# Designing a minibinder against a TNase-like domain

An isoleucine flanked by two aspartates sits on a strand of the target, a TNase-like domain-containing protein from Pseudomonadota. A 92-residue minibinder meets this strand and its neighbors with helices 2 and 3 and the loop that follows. All structures and binding effects described here come from prediction, not measurement.

Target sequence: MFRFLRRRSRRPSPLRRFRSFGSVAILAFAGTMALNSCDVPTSVTTAPGASALPADIDFSGRVTRIVDGDTFWISGQDVRIRVWGLDAPETNRPGGAAATAAMTRLVSGQVLHCRTRDIDRFGRIVGQCFLPDGRDITREMIRSGTATEFCRFSLNYYGTC

Starting binder: QNFRREFRKILRLQRRLFRKQIRKLRKKGSAKARQKARLYRVIARLMRKRIRAAARRGKDPKRVRKAFLKFLRYLVKAGWFSMDSFRAAANQ

Predicted starting complex, target first:
């Protein structure tokens, strides 16, 4: 997936490495997508302003340090959290400072509730994380304009591919 | 066929490694340890799904085993498993 190098700028076109990367990563995403049923009838109506957290939250913790616009540390974990479905420039690249600042404003000091979507080759948790009010931090970062949907892994989950 | 047997070996290895780690965490009994044990169970489920999908797609089990062991090395480096656990797996 994303090796030790975050400079996978996702720029141009050399997508081939992701396509053949691997059936392994693709299957993990497919498995998780089978859970989402638009017929989640138990969620009759969205709570008033508060949102329902997904039933399959795997861990929770407070954000303790922001690394960049799609990576941070969370209390209770000895490894970094890589935000699922989000593609942000590294802090030292064009747009990276803006993405890092946006993530900081969104999640610094907050307790997040996360579902594990994958573990990458660096041992990071690839997590889909939610604010206490239930907002999906990937969606909020995309809305901020500082980062984009990581379409190969999200498969258009956020609708912006 | 040998093909299916080889994939079952990978799955047994994966199950043994994760079960051992989960038992260690359960013995500690703390809330933090229970949360971490739950995370190991989720990771184990994701990996089994990947291994089974590779089998359904006809992937070479020797290459899948090699990739699995390489991934375990990253997990050791990241603190998910001990080096002893990796050595035990690699010698299987």
């Amino acid at each position: 997936m994303f090796r030790f190098l975050r400079r996978r700028s996702r720029r141009p076109s050399p997508l081939r490495r992701f396509r053949s990367f691997g059936s392994v990563a693709i299957l993990a995403f497919a498995g998780t997508m089978a859970l989402n049923s638009c017929d989640v009838p138990t969620s009759v109506t969205t709570a008033p302003g508060a949102s329902a957290l997904p039933a399959d939250i795997d861990f929770s913790g407070r954000v303790t340090r922001i690394v960049d616009g799609d990576t941070f540390w969370i209390s209770g974990q000895d490894v970094r959290i890589r935000v699922w479905g989000l593609d942000a420039p590294e802090t030292n690249r064009p747009g990276g400072a803006a993405a890092t600042a946006a993530m900081t404003r969104l999640v610094s000091g907050q307790v997040l509730h996360c579902r594990t979507r994958d573990i990458d080759r660096f041992g990071r948790i690839v997590g889909q994380c939610f604010l206490p009010d239930g907002r999906d931090i990937t969606r909020e970062m995309i809305r901020s304009g500082t980062a984009t949907e990581f379409c190969r892994f999200s498969l258009n989950y956020y609708g912006t591919c | 066929q040998n093909f299916r047997r080889e994939f079952r070996k990978i799955l047994r290895l994966q199950r043994r490694l994760f079960r051992k780690q989960i038992r260690k965490l359960r013995k500690k009994g703390s809330a933090k340890a229970r949360q971490k044990a739950r995370l190991y169970r989720v990771i184990a489920r994701l990996m089994r799904k990947r291994i089974r999908a590779a089998a359904r797609r006809g992937k070479d089990p020797k290459r899948v085993r090699k990739a699995f062991l390489k991934f375990l090395r990253y997990l050791v480096k990241a603190g998910w498993f001990s080096m002893d656990s990796f050595r035990a797996a690699a010698n299987q």

Initially, binder I43, F71 and W80 surround that isoleucine, target I119, while binder K36 and R50 form salt bridges with target D78 and D118. Substitutions always refer to the binder. Each variant is compared with its parent, the best design so far, which changes only when a variant beats it.

## The central strand and its flanks

L46K/Y74R is predicted to weaken binding. In the parent, L46 grazes target T116, R117 and D118, while Y74 packs against and hydrogen-bonds to target R121. The variant has no reliable pose, but both new positive charges would lie near target arginines and may be repelled.

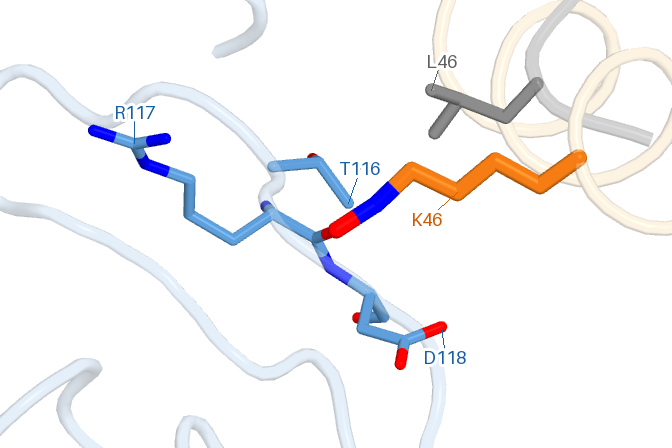
L46K beside target T116, R117 and D118, with the old side chain gray, the new one orange and target residues blue. Throughout, dashed lines are the polar contacts of just the one model drawn; the discussion ignores those that don't recur across predictions.

According to the prediction, L46F/Y74I/L75I binds far worse than the parent, with no dependable placement. Isoleucine cannot supply the Y74 hydrogen bond, and phenylalanine may crowd position 46. L75I also reshapes a side chain lying near target I119 and G123.

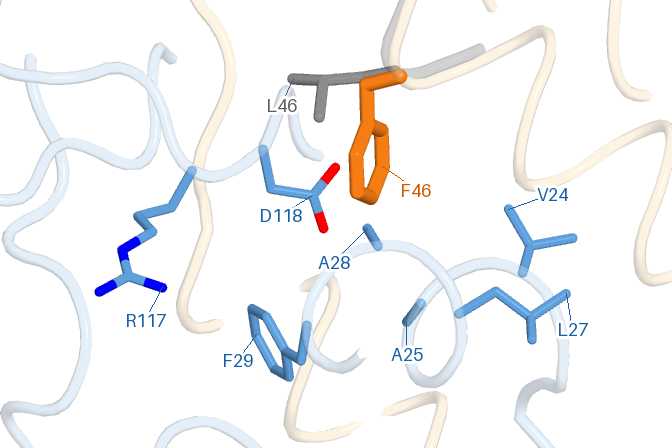
L46F on the parent's pose, near target F29, R117 and D118.

Computation places Q35D/W80F far below the parent, and yields no trustworthy complex. Q35 had rested on target F59, a poor partner for aspartate. W80 had covered target V79, I119 and I125 and hydrogen-bonded to the G123 backbone. Phenylalanine is smaller and lacks a side-chain donor, so either substitution could be costly.

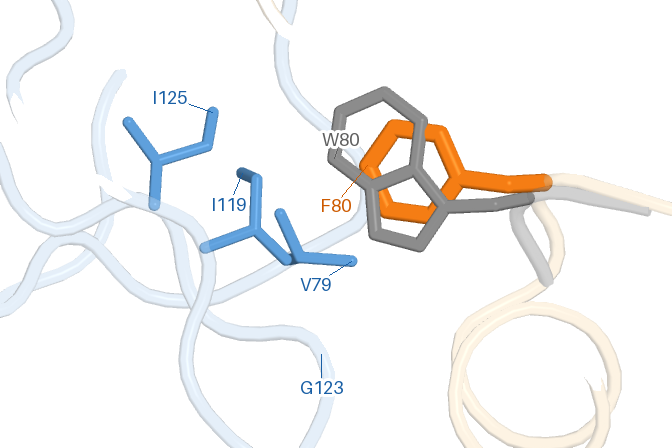
W80F on the parent's pose, among target V79, I119, G123 and I125.

## Helix 2 along the strand

Put simply, R50K/K59F is expected to stick about as tightly as the parent, and is not retained. The pose shifts, but K50 preserves the salt bridge to target D118 and adds packing on target A30. Binder position 59, previously out of steady contact, only brushes target F18 and R19.

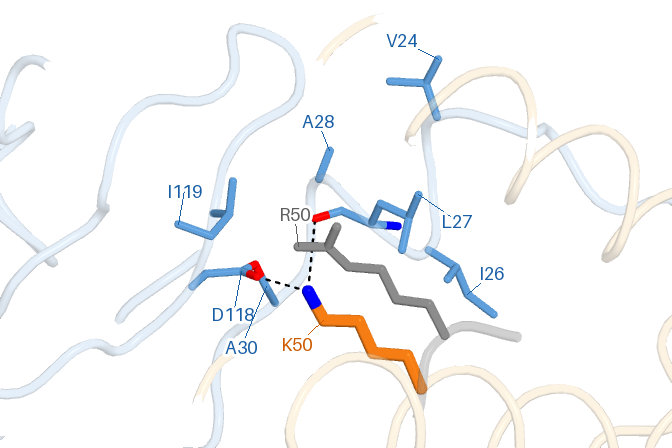
R50K near target A30, D118 and I119.

R38Q/I43F weakens predicted binding. Binder F43 reaches target T116 as well as I119, and the pose moves, so broader contact need not mean a better fit. Position 38 still skims target D58, but loses the charge that could attract it.

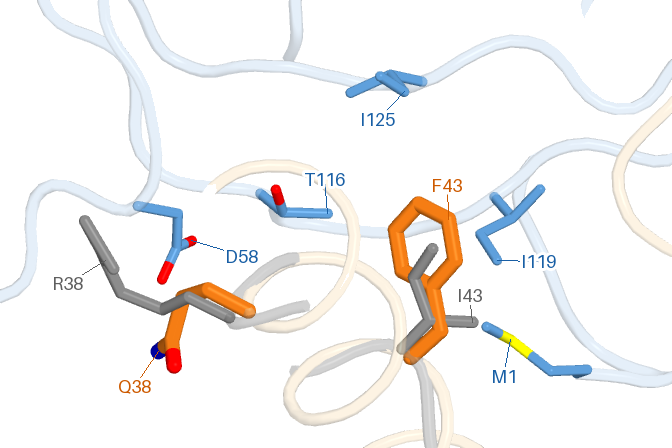
I43F and R38Q with target D58, T116 and I119.

In the model, F3K/L46I/R50K binds better than the parent, and it becomes the new parent. In a shifted pose, I46 packs on target D118, which L46 only grazed, and K50 keeps the salt bridge. Binder Y74 gains packing on target F122, while position 3 stays out of steady contact. L46I is a plausible contributor, though it is not tested alone.

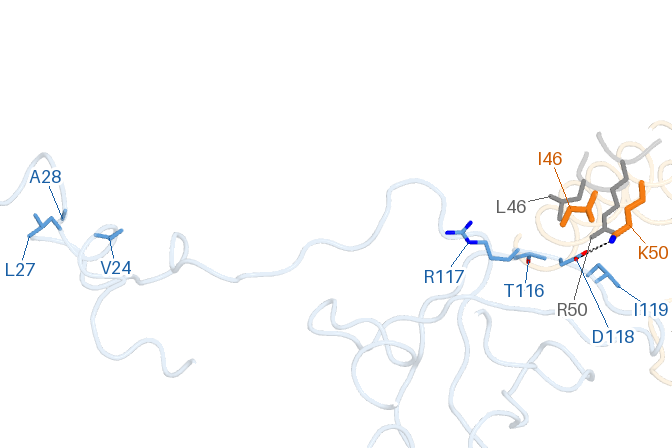
R50K and L46I alongside target T116, R117, D118 and I119.

## The hydrophobic patch and surrounding charges

L39R/F71Y/W80K falls far below the parent in predicted binding. The original residues cover nonpolar surface: L39 on target F59 and I125, F71 on target I119, and W80 on target V79 and I125. No convincing pose emerges, probably because burying charges on this patch is expensive.

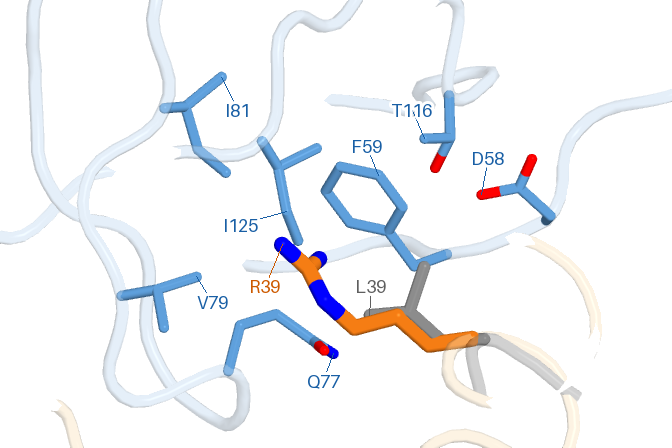
L39R on the parent's pose, near target F59, T116 and I125.

K32R/K50L/F71Y/W80F is expected to hold the target much less tightly, and its placement is uncertain. Leucine cannot maintain the salt bridge to target D118, F71Y brings a hydroxyl toward target I119, and W80F shrinks the cover over target V79 and I125. These possible costs obscure any effect of K32R beside target G76.

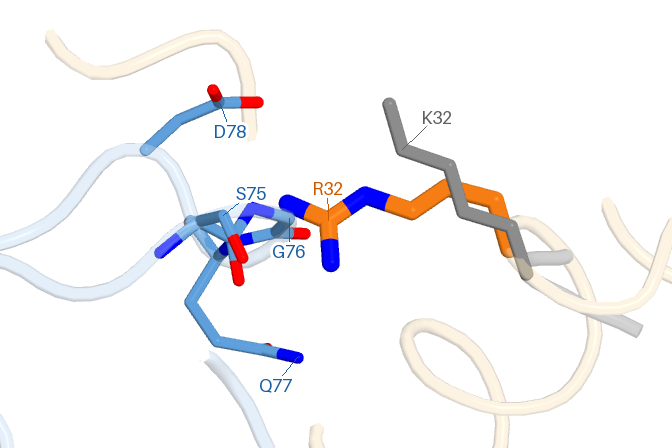
K32R on the parent's pose, beside target G76, Q77 and D78.

K36R/F71W/Y74L reduces modelled binding. In the altered pose, binder R36 loses the salt bridge to target D78 despite keeping its charge. Binder L74 merely brushes target R121, where tyrosine packed on both R121 and F122. Binder W71 holds target I119 and adds target F4, apparently without compensating.

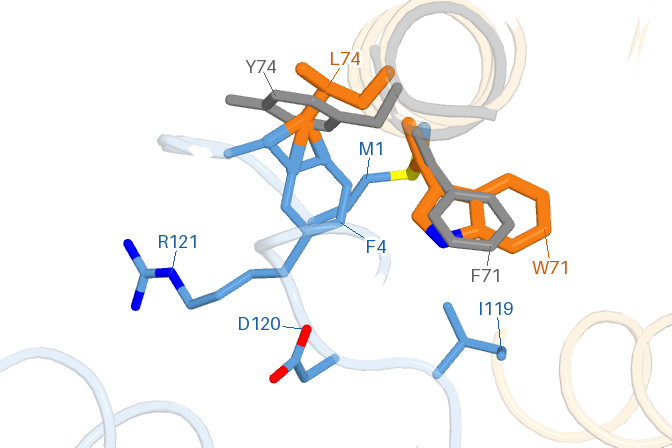
F71W and Y74L near target F4, I119 and R121, with the parent laid onto the new pose.

The prediction has K36R/V42H/I43W/K50R binding far worse than the parent, without a credible pose. V42 had fitted against target D58 and T116, and I43 against target I119, so larger rings may pry helix 2 away. Both salt-bridging lysines change too, leaving the cause unresolved.

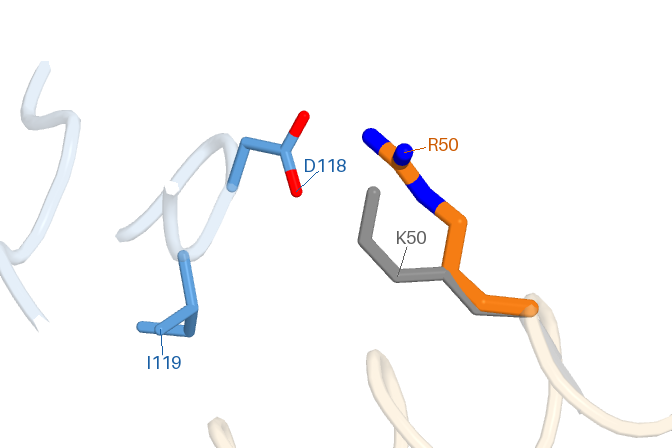
K50R on the parent's pose, beside target D118 and I119.

## The loops and edges of the site

Computed binding puts K32R/Y74N far above the parent, and both substitutions are carried forward. Binder N74 trades the tyrosine's packing on target R121 and F122 for a hydrogen bond to the R121 backbone. R32 only skims target G76 and D78, where lysine packed on G76. The pose shifts, bringing binder R38 against target D58. A short amide may let the binder seat better, but the two substitutions cannot be separated.

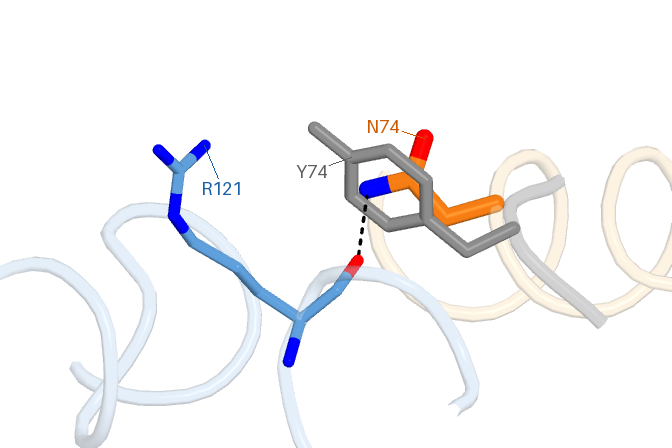
Y74N beside target R121, with the parent laid onto the new pose.

I46L/K50R/R63K/W80Y makes the predicted grip much looser. Binder Y80 keeps target V79 and the G123 backbone hydrogen bond but loses target I119 and I125, while R50 leaves target D118. L46 packs on D118, which I46 only grazes in this parent, and position 63 makes no steady contact. As the pose moves, binder R38, L75 and A78 also lose their packing. The thinner hydrophobic cover and broken salt bridge are likely costs.

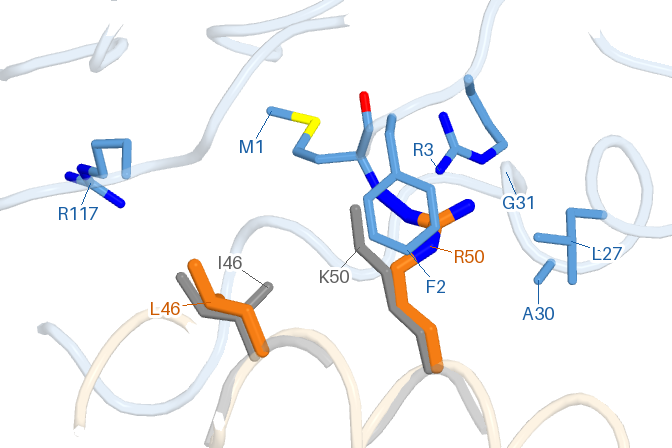
K50R and I46L near target L27, A30 and R117, with the parent laid onto the new pose.

A44G/M47L/K59F/R63K improves predicted binding and becomes the parent. Binder L47 lightly touches target F29 and I119, where methionine had no steady contact, and the other substituted positions remain away from the interface. The pose shifts and binder A78 loses its packing on target G123. These contacts do not clearly explain the gain.

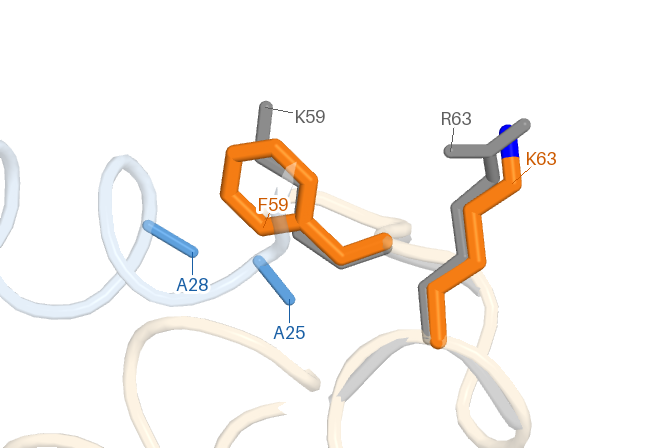
K59F and R63K with target A25 and A28, the parent laid onto the new pose.

According to the model, A67P/A78W binds far worse than the parent. Binder P67 newly packs on target A25 and I26, and binder W78 hydrogen-bonds to the target F122 backbone. However, the pose changes, L75 leaves target I119, and W80 loses its bond to target G123. Proline may distort helix 3, and tryptophan may crowd a space alanine barely filled.

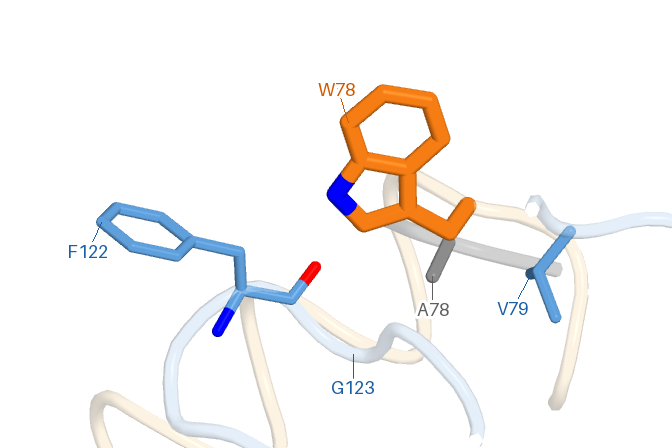
A78W beside target V79, F122 and G123.

I43L/I51E/A54Y/N74Y lands far below the parent in predicted binding, with no reliable pose. It replaces the asparagine bonded to the target R121 backbone, reshapes the contact with target I119, and puts a charge near target F29. Position 54 had no steady contact. No single substitution can be blamed.

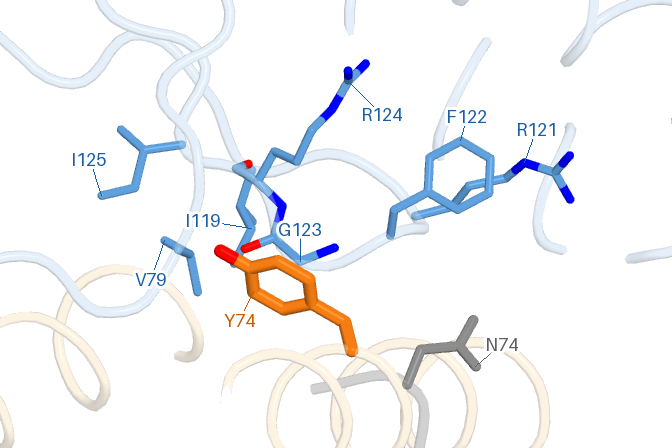
N74Y on the parent's pose, near target R121, F122 and G123.

## What the target asks of a binder

The best design carries F3K/K32R/A44G/L46I/M47L/R50K/K59F/R63K/Y74N. It is predicted to bind far better than the start, with a confidently modelled interface.

Final binder: QNKRREFRKILRLQRRLFRKQIRKLRKKGSARARQKARLYRVIGRILRKKIRAAARRGFDPKKVRKAFLKFLRNLVKAGWFSMDSFRAAANQ

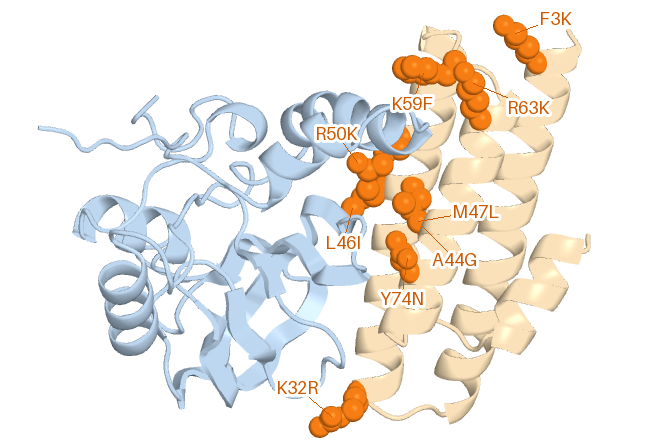
The final complex, with the target pale blue, the binder pale orange and side chains that differ from the start as orange spheres.

The predictions favor a hydrophobic center: binder I43, F71, L75 and W80 around target I119, with the tryptophan also spanning V79 and I125 and bonding to the G123 backbone. Nearby, binder Q35 and L39 cover target F59, compact V42 and I46 fit the strand surfaces, and F68 meets target F29.

At the rim, they favor positive charges, with binder K36, R38 and K50 pairing with target D78, D58 and D118 respectively. At binder position 74, they favor a small polar side chain that reaches the target R121 backbone.

Although these lessons come from combined substitutions, the predictions argue against replacing W80, charging the hydrophobic patch, or adding bulk at binder positions 42, 43, 46 and 78. They also caution against proline in helix 3 and against assuming that arginine will preserve a lysine's salt bridge.